The starting design is a 75-residue minibinder, three helices preceded by an acidic loop, set against an acyltransferase from Cryobacterium gelidum. Every structure and binding effect described here is a computational prediction, not a measurement.

Target sequence: MLCPIHSWRIQSLKLFGAEIGPGVTVYHGLKARGARRISIGARTSIGDAATLDGRGGLSIGKDVNFSSEVQVWTAQHDWKSADFAYSDAPVRIGDRCWLGPRVIVLPGTTIGEGTVVAAGAVAKGNLEPFCLYGGVPAKKLGERPRNIDYQLDGSRSKLWWW

Starting design: DDDPDVYVDDEEEAKAMKKRVIAFARTGLDQLRKYSKSKKLIRLAERLLRLVQAAPPKQAARVYKREFKILMDAA

Co-folded model of the target and the binder:
Amino acid sequence: MLCPIHSWRIQSLKLFGAEIGPGVTVYHGLKARGARRISIGARTSIGDAATLDGRGGLSIGKDVNFSSEVQVWTAQHDWKSADFAYSDAPVRIGDRCWLGPRVIVLPGTTIGEGTVVAAGAVAKGNLEPFCLYGGVPAKKLGERPRNIDYQLDGSRSKLWWW
Amino acid sequence: DDDPDVYVDDEEEAKAMKKRVIAFARTGLDQLRKYSKSKKLIRLAERLLRLVQAAPPKQAARVYKREFKILMDAA
């Protein structure tokens, strides 16, 4: 049985212009802005209390897992600007990435396919594929096997989400 | 909340958006009535629909997003 609340959440994101692939799961507490510039690939799971800021362009690949309270920012104010100027830069998160709880992704960040970002890290810049990154700011901590090609199960909402 | 997607300056675009958010709210309310036992969620969805219907066209999307978040947080 499909959850009507989850279906309504997905349809509302699409109403405001988001491109959302099949089998995507979005848990409760989502804060989104700039939805018309957000794309989320098939079977991706967005954990509870996430922030998705699409104002600068946000692309999330297929089979990505966000743990709880992940924040993705594509806009900010320029700290060097005398007038507190707005700035933005796109974020791209590759397929099969896993972002741990409370990870923060900053504007202009690219996270390569299959990369894991450890809990609490602040990701900035170009994170190489198939690696483990962690810390503030996140640094490469190790490499993962290149044969990671799993798909997340997006065929149903789990009843405990209710 | 600073979300560019809820601001519609063109009057004809605002009227079209208001019709769309009303349709979405009505569909969501109908689904909750059919499949949910939660009177609280149904009441929040009814409020969402009423407030969007009452809103001026240029404010309807903002009202929808605000009330929808309240509903989703309660779910």

The binder's helices lie against a largely nonpolar helical stretch of the target, running from P4 to F16. Binder residues L32, A45, Y64, F68 and L71 surround the target's W8, while R20, F24, A61 and Y64 cover its L15 and F16. The acidic loop reaches a separate, basic patch made up of the target's R33 to R36 and R55. Each mutant is compared with the incumbent, the best design up to that point.

Together, D1→N and Y35→R likely disfavor complex formation. Binder Y35, on helix 1, rests against the target's P4, whereas arginine only grazes L2 and P4. At the binder's tip, asparagine gives up the faint contact that D1 makes with the target's R33. Losing a flat ring against proline could be costly, as could losing a negative charge near arginine, and the pair does not separate the two.

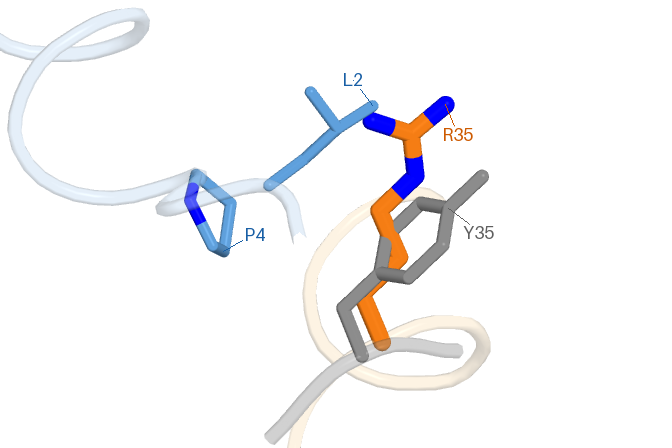
Y35→R beside target L2 and P4, with the old side chain gray, the new one orange and the target's residues blue. Only one of the repeated predictions is pictured each time, with dashes for its possible hydrogen bonds; some don't hold up in repeat predictions, and the text doesn't count them.

In silico, A25→E with L41→K should sharply lower affinity for the target. Binder positions 25, on helix 1, and 41, on helix 2, only brush the target's W8 and I5 respectively, both before and after. Nearby, though, the binder's A45 and Y64 lose their contact and hydrogen bond with W8, and its A75 leaves I5. Charges at the rim of this nonpolar patch may unsettle the fit around it.

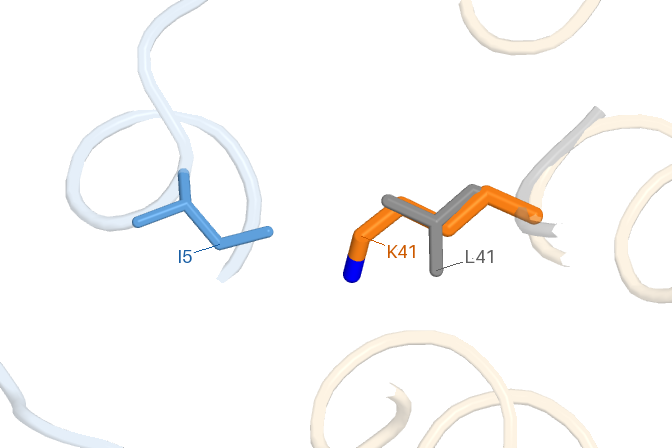
L41→K beside target I5.

In mutant D5→H, predicted target binding is greatly diminished. The binder's loop aspartate forms hydrogen bonds to the backbone of target G34, A35 and R36, and a salt bridge with R36. Histidine holds no lasting contact, and binder D2 and D3 also lose their grip on the basic patch. A small carboxylate that can accept backbone hydrogen bonds and pair with arginine appears to anchor the whole loop.

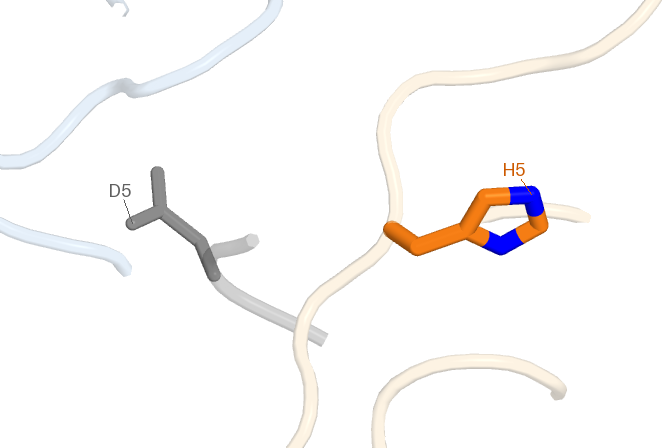
D5→H, with the old binder laid onto the new pose and no target residue close enough to draw.

The modeled complex suggests that F68→H, versus the incumbent, tightens binding to the target. On binder helix 3, phenylalanine lies against the target's W8, R9 and S12. Histidine gives up R9 but keeps W8 and S12 and adds a hydrogen bond to the serine, while binder M72 gains contact with W8. A smaller, polar ring plausibly suits a spot bordered by both a tryptophan and a hydroxyl. This mutant becomes the incumbent.

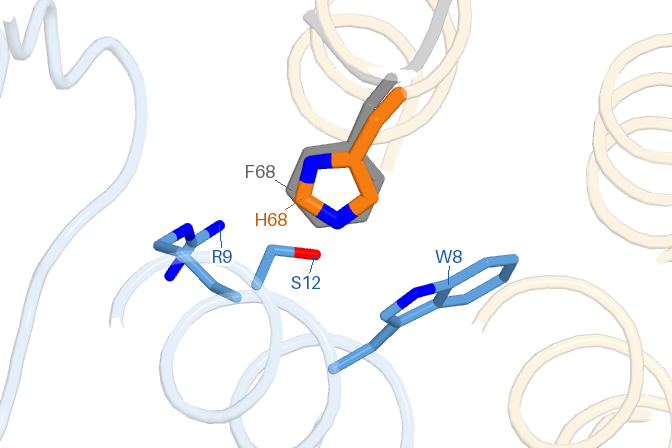
F68→H among target W8, R9 and S12.

Q31→M likely leaves complex formation unaffected. Glutamine, on binder helix 1, skims the target's P4, and methionine extends that light touch to S7 and W8. The extra nonpolar surface seems too loosely engaged to matter, and Q31 stays.

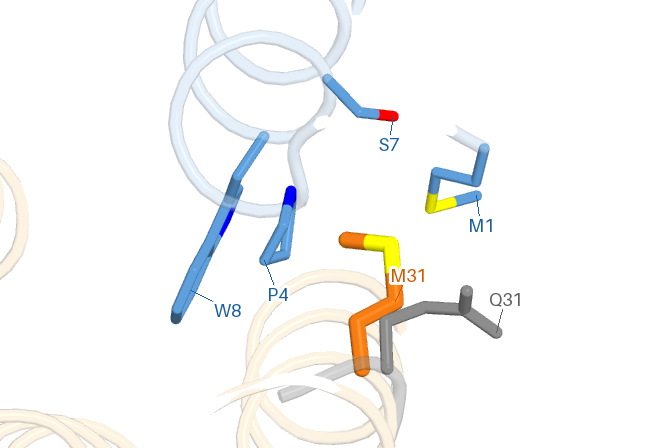
Q31→M near target M1, P4, S7 and W8.

In silico, M17→F should lower affinity for the target. Methionine, on binder helix 1, has no consistent target contact here, while phenylalanine reaches the target's L15 and F16. The surroundings shift, however. Binder F24 gains contact with W8 and S12, R20 leaves L15, L48 leaves W8, and H68 loses its hydrogen bond to S12. In this setting the new ring may disturb more than it adds, and the swap is dropped.

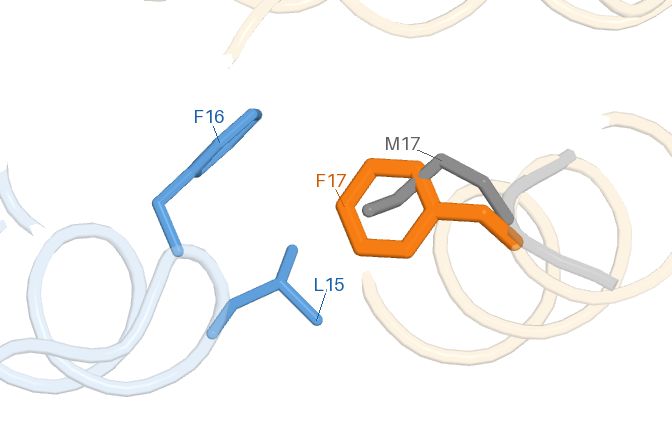
M17→F beside target L15 and F16.

In mutant Y64→M, predicted target binding falls steeply. This tyrosine on binder helix 3 forms hydrogen bonds to the target's W8 and S12, and lies against S12, L15 and F16. Methionine retains only F16, and the bond from binder H68 to S12 goes too. Tyrosine probably fits because its ring covers the nonpolar residues while its hydroxyl serves the polar groups beside them, a combination methionine cannot offer.

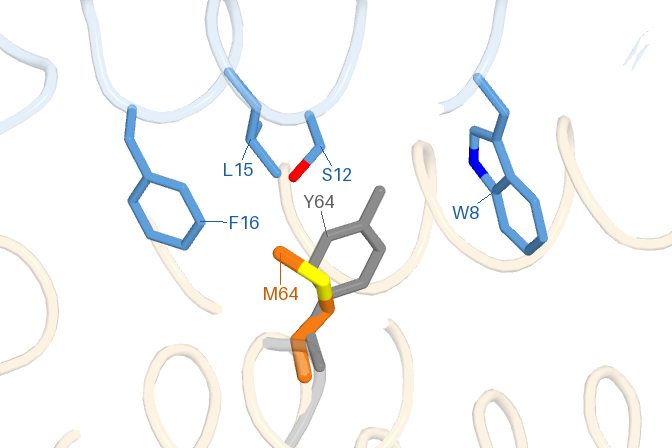
Y64→M with target W8, S12, L15 and F16.

Modeling suggests that V21→K with L71→Y greatly loosens binding, to the point that the binder cannot be placed reliably. In the incumbent, V21 on helix 1 lightly touches the target's L15, and L71 on helix 3 sits against its W8. A charge beside the leucine or a bulky ring beside the tryptophan could each be responsible, but there are no trustworthy new contacts to judge by.

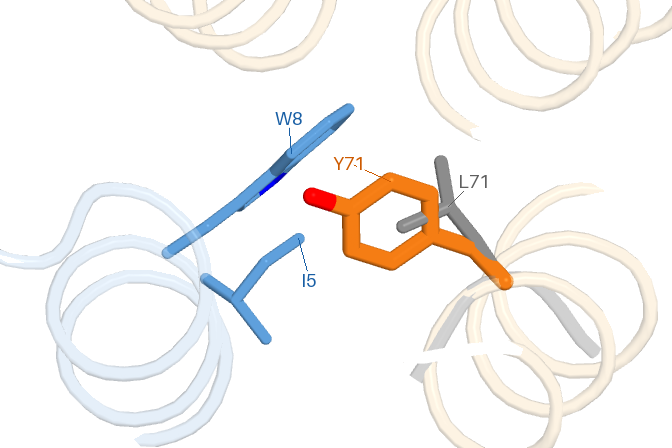
L71→Y near target I5 and W8, with the mutant laid onto the earlier design's pose.

L32→F likely disfavors complex formation. Both side chains, on binder helix 1, meet the target's P4, I5 and W8, and the one contact lost is between binder L41 and I5. That explains little, though the larger, stiffer ring may fit less well in a space that leucine already fills.

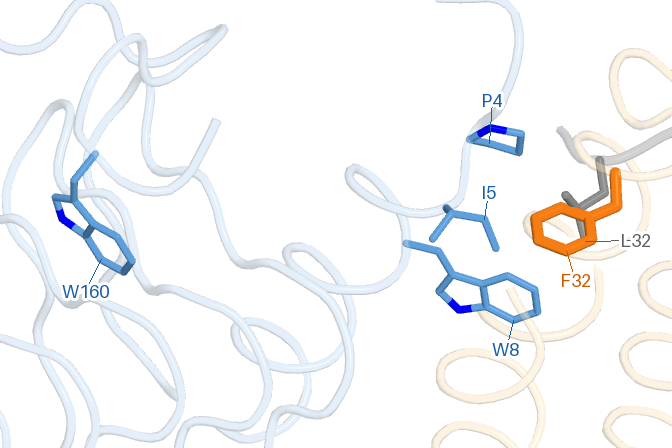
L32→F with target P4, I5, W8 and W160.

In silico, F24→W should lower affinity drastically, and no dependable complex emerges. Phenylalanine, on binder helix 1, lies against the target's Q11 and L15. Tryptophan may simply be too large to fit between the helices, although that is an inference from its size alone.

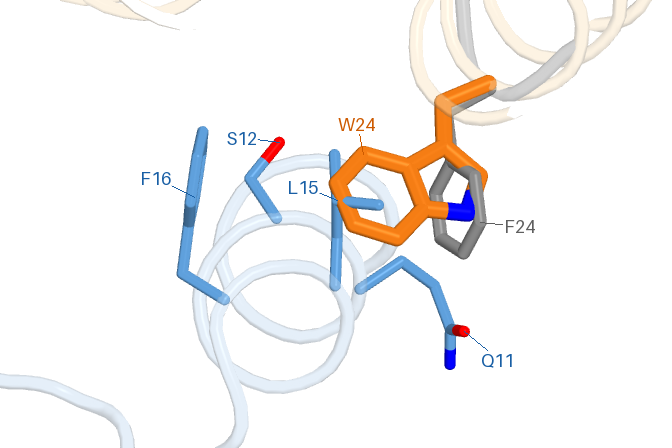
F24→W near target Q11, S12, L15 and F16, with the mutant laid onto the earlier design's pose.

In mutant D2→E with D73→P, predicted target binding is severely diminished, and the binder's position is again uncertain. In the incumbent, loop residue D2 forms salt bridges with the target's R33 and R55, while D73 just skims its G29. Glutamate keeps the charge, whereas proline could distort the end of binder helix 3. Chemistry makes proline the likelier cause, but the swaps are not tested apart.

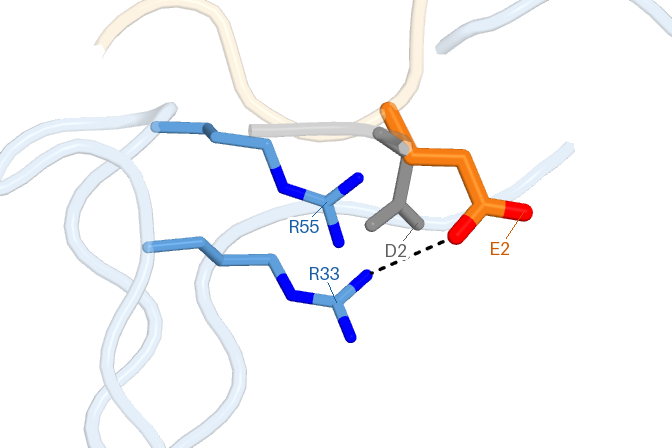
D2→E near target R33 and R55.

The modeled complex suggests that V21→L with A75→S loosens binding to the target. Binder position 21 goes from a light touch on the target's L15 to firm contact with F16, and terminal position 75 stays against I5. Meanwhile binder R20 and Y64 lose L15, and L48 loses W8. The longer leucine may push its neighbors out of place, or serine may be a poorer partner for isoleucine.

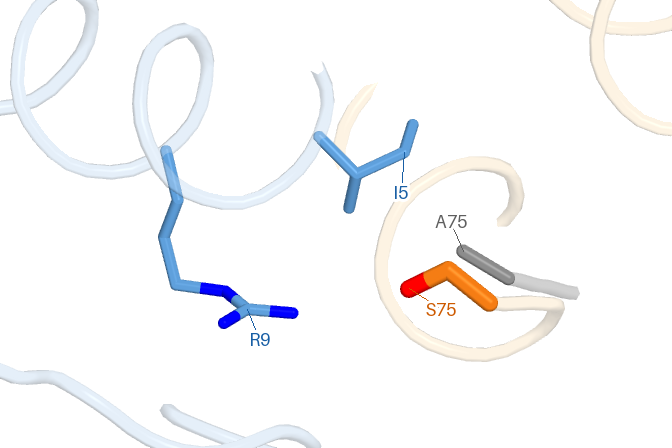
A75→S near target I5 and R9.

D2→Y likely leaves complex formation much as it is. The binder's loop trades its salt bridges with target R33 and R55 for a backbone hydrogen bond to R55. Those salt bridges therefore look replaceable, perhaps because exposed charge pairs gain little in water. The incumbent keeps D2.

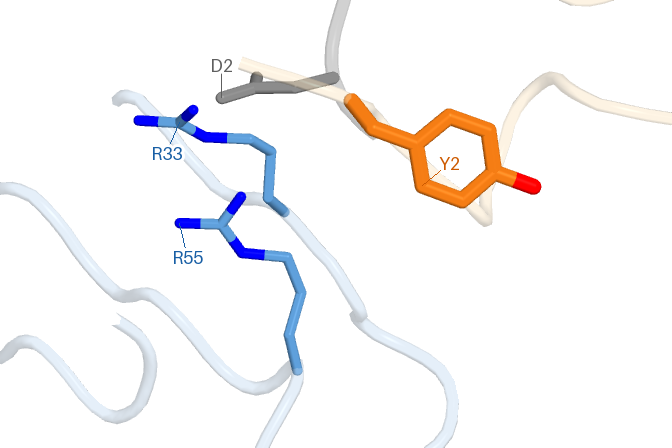
D2→Y near target R33 and R55.

In silico, M17→F with F24→V should raise affinity for the target. Binder F17 again reaches the target's L15 and F16, while valine at 24 keeps L15 and lets go of Q11. The gain comes despite lost contacts, including the hydrogen bond from binder H68 to S12. Since M17→F alone does worse, the valine is what turns the result around, plausibly by relieving crowding around L15. Whether it would help without F17 is untested. Both swaps join H68 in the new incumbent.

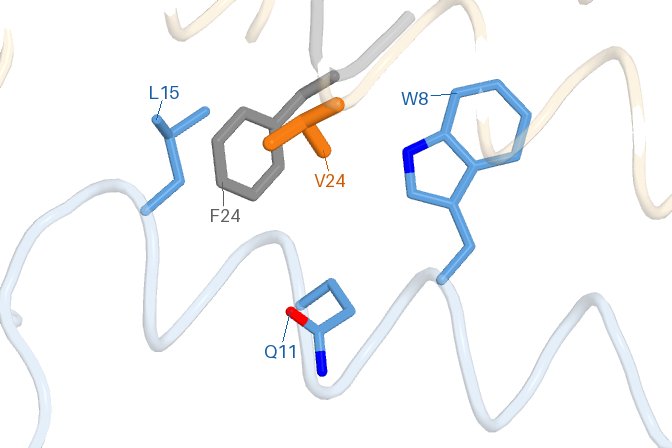
F24→V with target W8, Q11 and L15.

In mutant V21→A, predicted target binding is enhanced. Binder V21 by now sits firmly against the target's L15, and alanine keeps that contact with less bulk. Binder V24 gains Q11 and H68 regains its hydrogen bond to S12, although D2 loses its salt bridge with R33. A smaller side chain seems to let helix 1 settle better, which agrees with the poorer showing of the paired mutants carrying leucine or lysine here. A21 is carried forward.

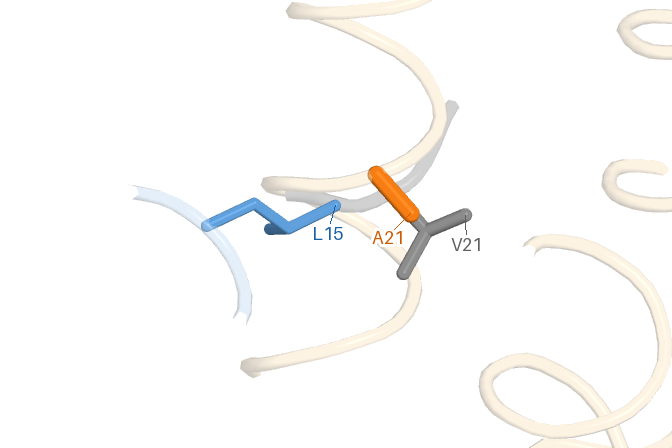
V21→A beside target L15.

Modeling suggests that A25→G with A45→Y, versus the incumbent, loosens binding considerably. Glycine on binder helix 1 loses alanine's slight contact with the target's W8, while tyrosine on helix 2 still meets it. Around them, binder L48 leaves W8, Y64 loses its hydrogen bond to W8, and L32 leaves I5. Tyrosine may overfill the pocket that holds the tryptophan, and glycine may weaken its helix, so either could contribute.

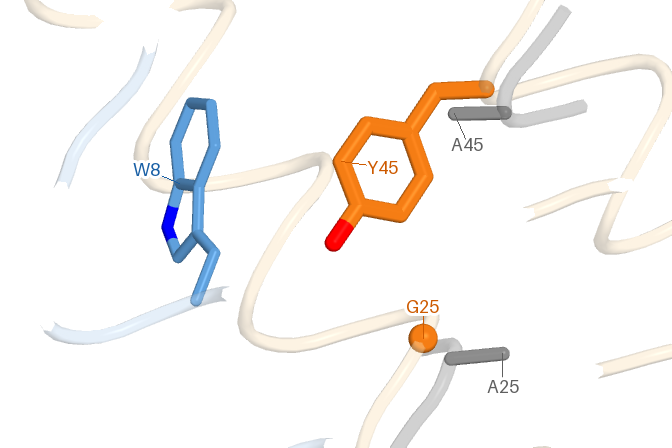
A45→Y and A25→G around target W8.

F17→M likely leaves complex formation unaffected. With A21 and V24 in place, methionine at binder position 17 reaches the target's L15 and F16 just as phenylalanine does. Its earlier lack of contact thus seems to reflect its neighbors, and an aromatic ring does not appear necessary. The incumbent keeps F17.

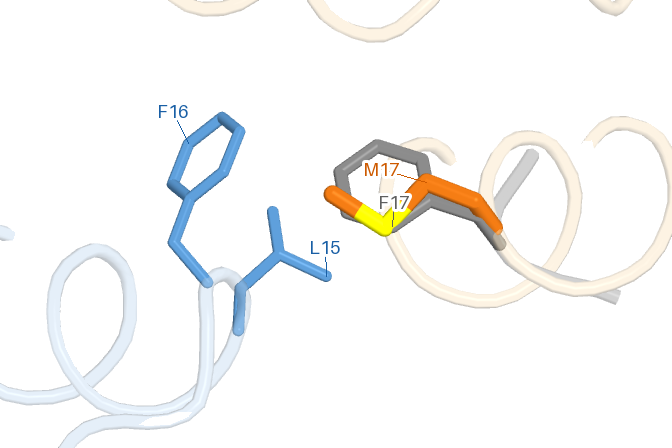
F17→M beside target L15 and F16.

The best design overall carries M17→F, V21→A, F24→V and F68→H. It is predicted to bind far better than the starting design, and its interface is modeled with confidence.

Final design: DDDPDVYVDDEEEAKAFKKRAIAVARTGLDQLRKYSKSKKLIRLAERLLRLVQAAPPKQAARVYKREHKILMDAA

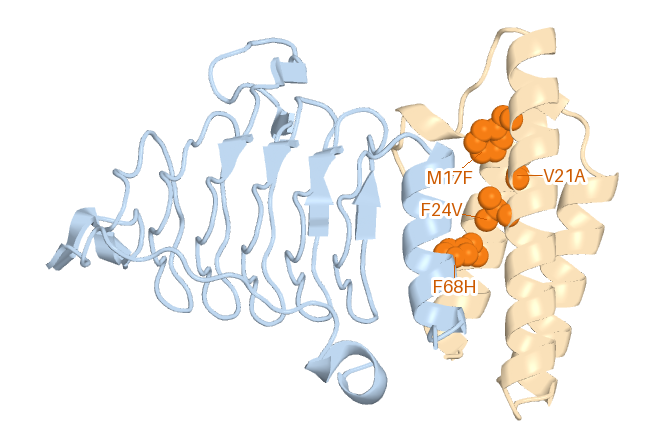
The whole final complex, with the target pale blue, the binder pale orange and the side chains that differ from the start as orange spheres.

The predictions favor a binder that fits closely around the target's W8 and covers L15 and F16 without crowding them. On helix 3, they favor tyrosine at 64 and histidine at 68, rings that combine surface contact with hydrogen bonding around the target's W8 and S12. On helix 1, they favor small nonpolar residues, alanine at 21 and valine at 24, with either phenylalanine or methionine at 17. Leucine at 32 is preferred to phenylalanine. Binder Y35, A45, L48, L71 and M72 complete the cover over the target's P4, I5, W8 and R9, though none is tested singly. In the loop, aspartate at 5 appears to be the anchor to the target's G34 to R36, while position 2 tolerates tyrosine and helix position 31 tolerates methionine.

The predictions argue against giving up D5 or Y64, and against enlarging binder positions 24 or 32. On the weaker evidence of paired swaps, they also discourage extra bulk at 21, 45 or 71, charges at 21, 25, 35 or 41 along the nonpolar face, and glycine or proline within the helices.